Scientist: The binder covers a surface of the target, a DUF4286 family protein from a Betaproteobacteria bacterium, made of a strand rich in large side chains, nearby loops and charged helix residues.

The target sequence is MEKWINMVEMFVTDPSREKEVDEWFQNIHMPDVMKTPGYLSAKRYVMKEPKHGRGKYVAIYEIETDDIDKTLAIREQYIAKERELGRTPDQLFPGLFLRIWQWVVCKQVQALSKDKG

The starting binder is MELPRTAGQLRRHADDFPPEVASIARRAARQANAEDDADVRILWIMMQQGDPDDPGALTVVVSYEDADGAVRKLRVRGRPADPDAPVDLEFL

Modelled complex:
């Protein structure tokens, strides 16, 4: 099995609704993505020094799979279910949508961990 | 009529993105005779970069709900470094 990450950089159109988006990610979106076989973790970070026109937030999903393309296709099926169930940001918060500045999938090619005795 | 409306929504939000993306969005709007008062509901906007087969290209994808309630995507691909180049507009 190979290890991958999906890194997603994004921001919100309306800063006054940022808390609602945070709760949506934590309670709806990240759990939905994590249903995908091969997904190991979902972590969401705020940039220390955000820039205009760049995502304020970075989500990193860790993935372990033998077939990344198949895994990502299955992810898309779970995301499509969000809309079927009325759980997307535009459905829950009219006028709100996400801007995705970066959406990349990276294969792990090197690793080093600090080993504690 | 869908193209002018979708390109209009992309232009309306262009200043939220880096200048090269904003440039592509504005060219798309001009090329499509964009409308600013569209009834198209944006679901998300995504930038795609780093095409090994065309490294000068920049792609923006807009996901939206059309007038019939169907989820659609418009892909806008352009060359920011060449101000005279047209953009490629494709419904996905």
């Amino acid at each position: 099995m190979e290890k991958w990450i999906n890194m997603v950089e994004m921001f919100v159109t309306d800063p006054s609704r940022e808390k609602e988006v945070d709760e949506w990610f934590q309670n709806i979106h990240m759990p939905d993505v994590m249903k995908t076989p091969g997904y190991l973790s979902a972590k969401r970070y705020v940039m220390k020094e955000p820039k205009h026109g760049r995502g304020k937030y970075v989500a990193i999903y860790e993935i372990e799979t033998d077939d990344i393309d198949k895994t990502l296709a299955i992810r898309e099926q779970y995301i499509a279910k969000e809309r079927e169930l009325g759980r997307t940001p535009d459905q829950l918060f009219p006028g709100l949508f996400l801007r995705i500045w970066q959406w990349v999938v990276c294969k792990q090619v090197q690793a080093l961990s600090k080993d504690k005795g | 009529m869908e193209l002018p409306r979708t390109a209009g929504q992309l232009r309306r939000h262009a200043d939220d993105f880096p200048p090269e993306v904003a440039s592509i969005a504005r060219r798309a709007a001009r090329q499509a005779n964009a409308e600013d008062d569209a009834d198209v509901r944006i679901l998300w906007i995504m930038m795609q970069q780093g095409d090994p087969d065309d490294p000068g290209a920049l792609t923006v994808v807009v996901s939206y709900e059309d007038a019939d309630g169907a989820v659609r995507k418009l892909r806008v691909r352009g060359r920011p470094a060449d101000p005279d180049a047209p953009v490629d507009l494709e419904f996905l």

How do they meet?

Colleague: The binder's first strand pairs with the backbone of target L98 and I100, with helix, loop and other strand residues adding contacts around it. Every effect I describe comes from a model's assessment of a predicted interface, so structures and outcomes alike are computed, not measured. Each variant is compared with the template, the best design so far.

Scientist: What does the mutation M46Y do?

Colleague: Predicted affinity holds about level, so the template keeps methionine. Either side chain at this first-strand position rests against target I100 and W103, and the ring finds no new partner.

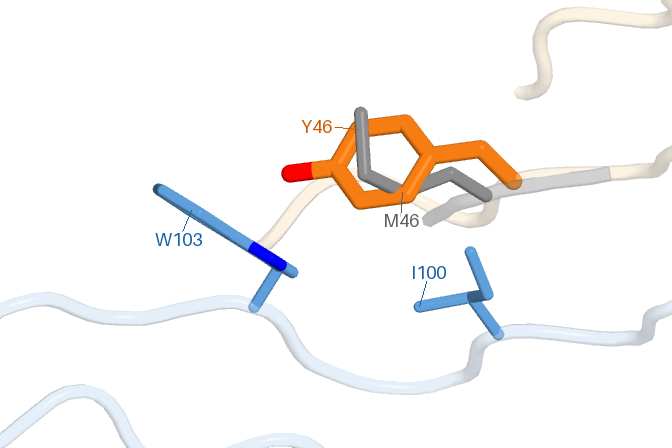
Binder M46Y, with the old side chain gray, the new one orange, and target I100 and W103 blue. The close-ups each come from a single predicted structure, whose polar contacts are dashed; a bond that most other predictions lack is treated as absent in the text.

Scientist: And P18E/I42G?

Colleague: It comes out behind in the prediction. In the template's loops, P18 lies against target G53 and W101, and I42 against target F97. The variant cannot be placed reliably. Both mutations may cost nonpolar contact, but their effects can't be separated.

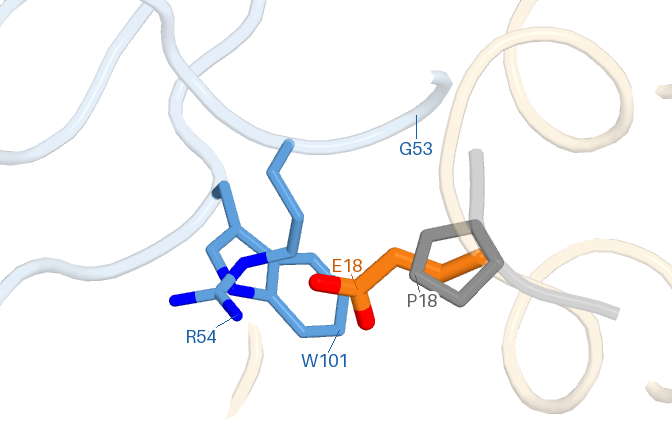
Binder P18E, overlaid on the template's pose, near target G53, R54 and W101.

Scientist: What about L43V?

Colleague: Predicted affinity rises, and this becomes the template. Leucine on the first strand touches target R83 and D90, while valine touches only R83. The contacts don't explain the gain, though valine's preference for strands may contribute.

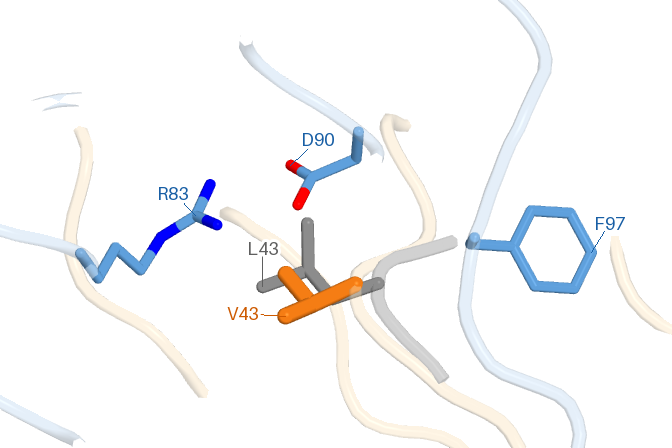
Binder L43V beside target R83, D90 and F97.

Scientist: How does I42L fare?

Colleague: About the same in the prediction, so isoleucine stays. Both isomers cover target F97 from the loop. Binder V43 gains a backbone hydrogen bond to target L98, without evident benefit.

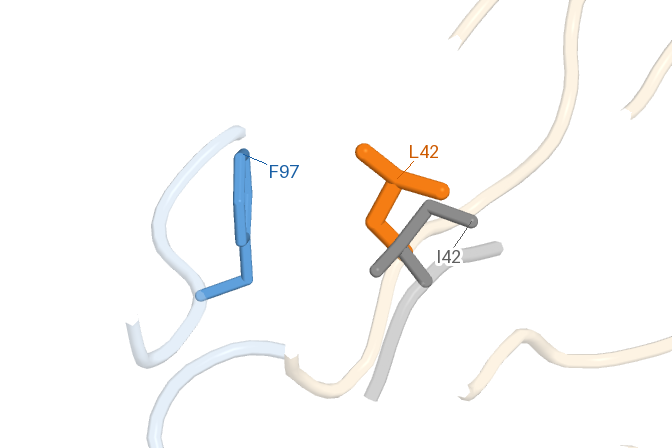
Binder I42L beside target F97.

Scientist: What happens with R41S?

Colleague: Predicted affinity falls sharply. The loop arginine, although near the positive target R83, forms a salt bridge with target D90 and a hydrogen bond to its backbone. Serine yields no dependable arrangement, perhaps because it is too short to reach that aspartate.

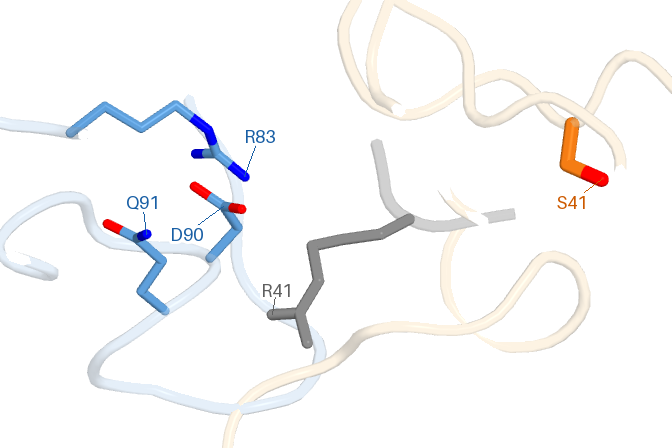
Binder R41S, overlaid on the template's pose, near target R83, D90 and Q91.

Scientist: And M47Y?

Colleague: The prediction is essentially unchanged, and the template stands. Like methionine at this strand position, tyrosine lies against target W101 and keeps the backbone hydrogen bond to target I100.

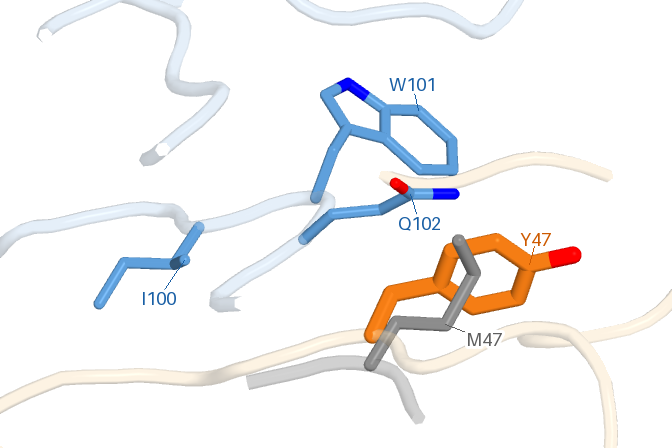
Binder M47Y with target I100, W101 and Q102.

Scientist: What about M47K, at the same position?

Colleague: That comes out far behind in the prediction, with no trustworthy placement. Lysine is long and flexible like methionine, so the likely trouble is its charge, which is costly to shield from water against target W101.

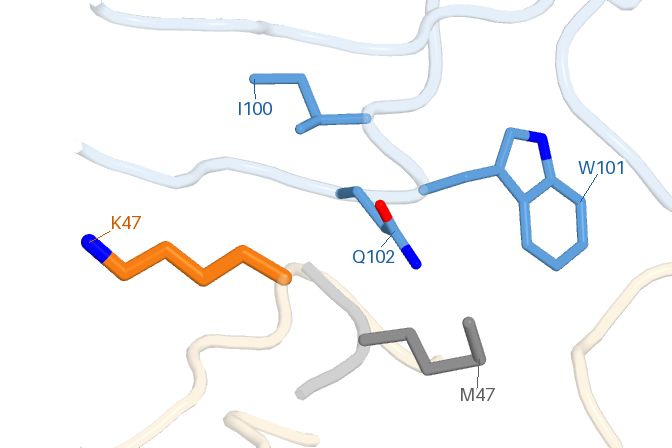
Binder M47K with target I100, W101 and Q102.

Scientist: What does F17V do?

Colleague: Predicted affinity falls steeply. In this template the loop phenylalanine only grazes target R99, yet with valine the binder's position becomes uncertain. So faint a contact doesn't explain the loss. The ring may help shape the binder's own loop.

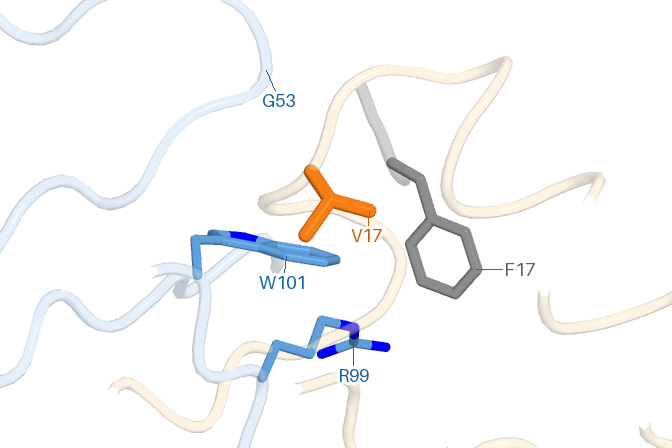
Binder F17V, overlaid on the template's pose, near target G53, R99 and W101.

Scientist: And V43P?

Colleague: In the prediction it ends up far behind. Valine sits against target R83, while the proline variant has no reliable docking. Proline lacks a backbone amide hydrogen and restricts backbone angles, so it probably distorts the pairing strand.

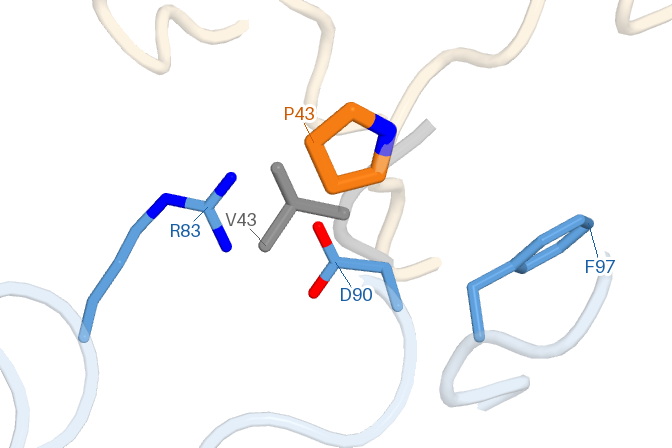
Binder V43P, overlaid on the template's pose, near target R83, D90 and F97.

Scientist: How about E65H?

Colleague: There is a large fall in predicted affinity. Glutamate on the binder's second strand makes a salt bridge with target R83. Histidine, mostly neutral, presumably can't replace that attraction, and the modelled complex becomes uncertain.

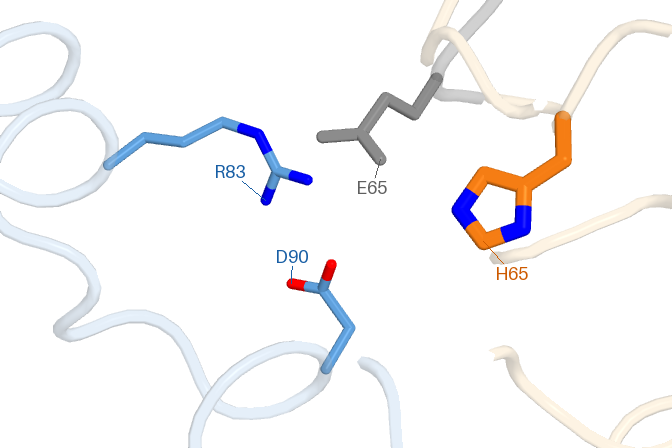
Binder E65H, overlaid on the template's pose, near target R83 and D90.

Scientist: What comes of P18A?

Colleague: It comes out ahead in the prediction and becomes the template. Proline touches target G53 and W101, whereas alanine touches target R54 and W101. Binder D15 also gains a backbone hydrogen bond with target H52. Removing the proline ring may let the loop settle more closely against the target.

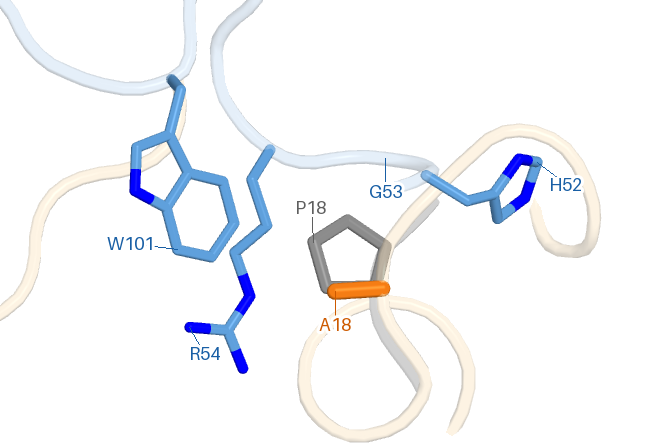
Binder P18A among target H52, G53, R54 and W101.

Scientist: And R41H/M47V?

Colleague: Predicted affinity rises, and both mutations enter the template. Histidine gives up the salt bridge to target D90 but still touches it and hydrogen bonds to it, without arginine's positive charge beside target R83. Valine keeps methionine's backbone bond to target I100 and contact with target W101. Binder E65 now sits near the like-charged target D90. Less repulsion from target R83 or a steadier strand could explain the gain, but neither mutation is tested alone.

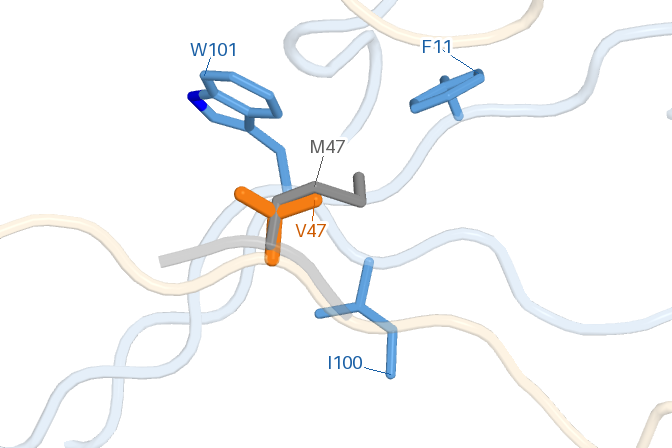
Binder M47V with target F11, I100 and W101.

Scientist: What does D16N do?

Colleague: Predicted affinity falls. Aspartate on the binder's first helix rests against target T13 and R99, forming a salt bridge with the arginine. Asparagine merely brushes those two and target H52 and G53. Since the side chains are similar in size, the charge probably matters.

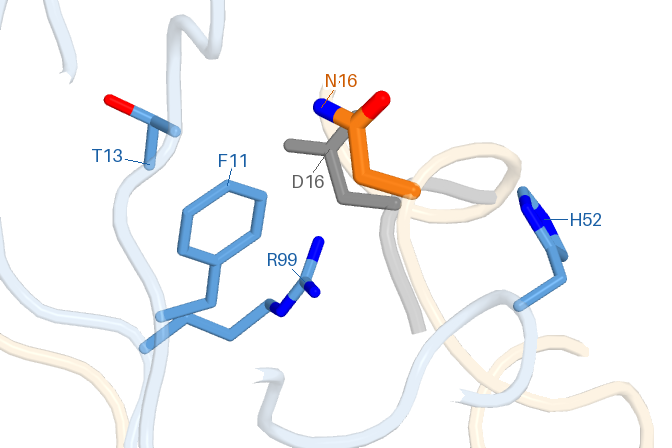
Binder D16N with target F11, T13, H52 and R99.

Scientist: And E20D?

Colleague: The variant comes out far behind in the prediction. Glutamate on the second helix forms a salt bridge with target R54, while aspartate only skims target W101. The charge is the same, so being one carbon shorter seems to put the arginine out of reach.

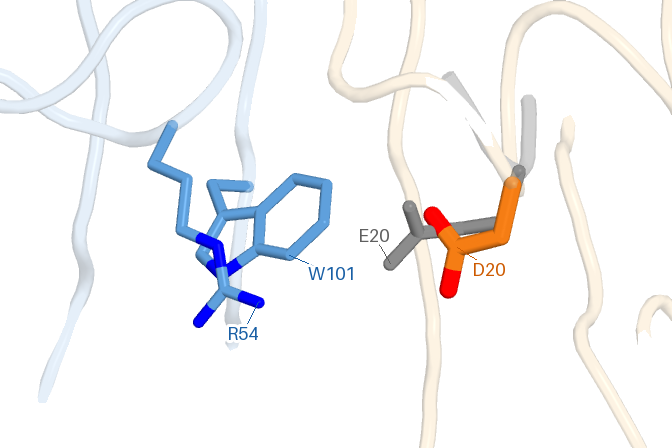
Binder E20D with target R54 and W101.

Scientist: What about E20Q/V21M?

Colleague: Predicted affinity falls a long way, and no convincing complex emerges. Glutamine removes the charge that pairs with target R54, and methionine lengthens a helix side chain that fits against target W101. Either or both could be responsible.

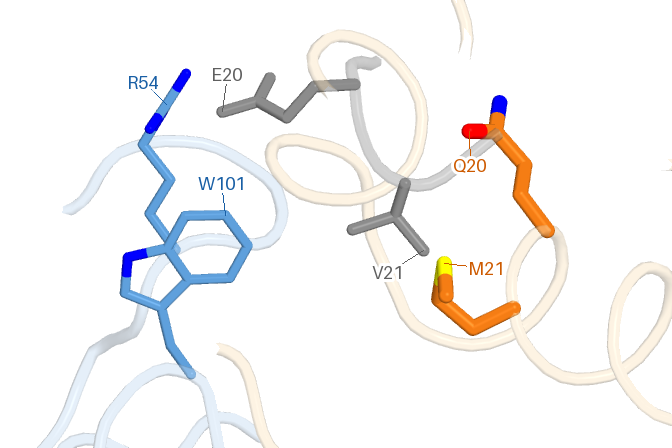
Binder E20Q/V21M, overlaid on the template's pose, near target R54 and W101.

Scientist: How does F17A fare?

Colleague: The prediction puts it far behind. In the current template the ring lies against target F11 and R99, and with alanine the placement is unreliable. Together with F17V, this suggests that small nonpolar side chains can't fill the ring's space.

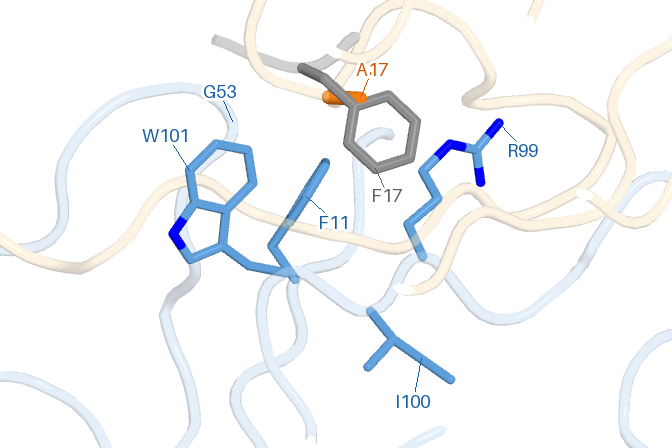
Binder F17A, overlaid on the template's pose, near target F11, R99 and W101.

Scientist: And I45V/V47I?

Colleague: Predicted affinity falls. Binder position 45 still touches target F97 and bonds to the backbone of target L98 and I100, while position 47 keeps its contacts with target I100 and W101. With the same partners throughout, the contacts don't explain the loss or show which mutation causes it.

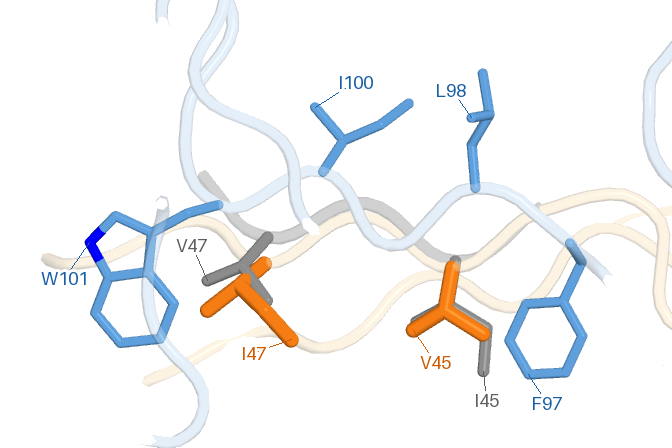
Binder I45V/V47I along target F97, L98, I100 and W101.

Scientist: Which design is best overall?

Colleague: The one carrying P18A/R41H/L43V/M47V, which comes out far ahead of the start in the prediction and has a confidently modelled interface.

Its sequence is MELPRTAGQLRRHADDFAPEVASIARRAARQANAEDDADVHIVWIMVQQGDPDDPGALTVVVSYEDADGAVRKLRVRGRPADPDAPVDLEFL

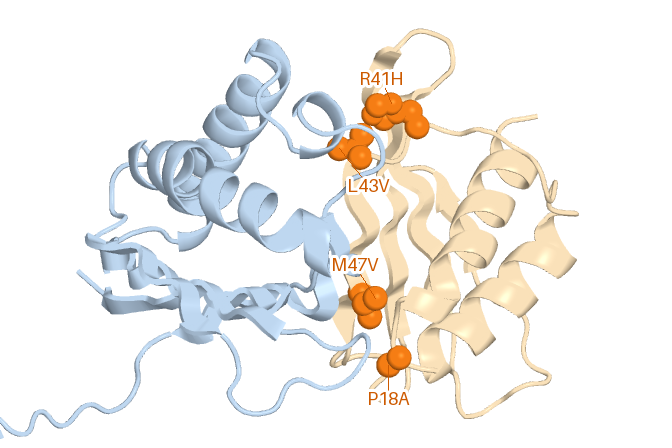
The whole final complex, with the target pale blue, the binder pale orange and side chains that differ from the start as orange spheres.

Scientist: So what does this target want from a binder?

Colleague: The predictions favor a strand whose backbone pairs with target L98 and I100 through binder positions 45 and 47, with uncharged, largely nonpolar side chains covering target F97, W101 and W103. In the binder, they favor valine at 43 and the I45 and V47 combination over its reverse. They tolerate leucine at 42 and tyrosine in place of methionine at 46 or 47. In the binder's loops, they favor phenylalanine at 17, alanine at 18, and a side chain at 41 that can hydrogen bond to target D90.

They also favor acids that reach the target's arginines: binder D16 to target R99, binder E20 to target R54, and binder E65 to target R83. What they discourage in the binder is neutralizing those acids, shortening E20, shrinking F17, or placing serine at 41, proline at 43 or lysine at 47.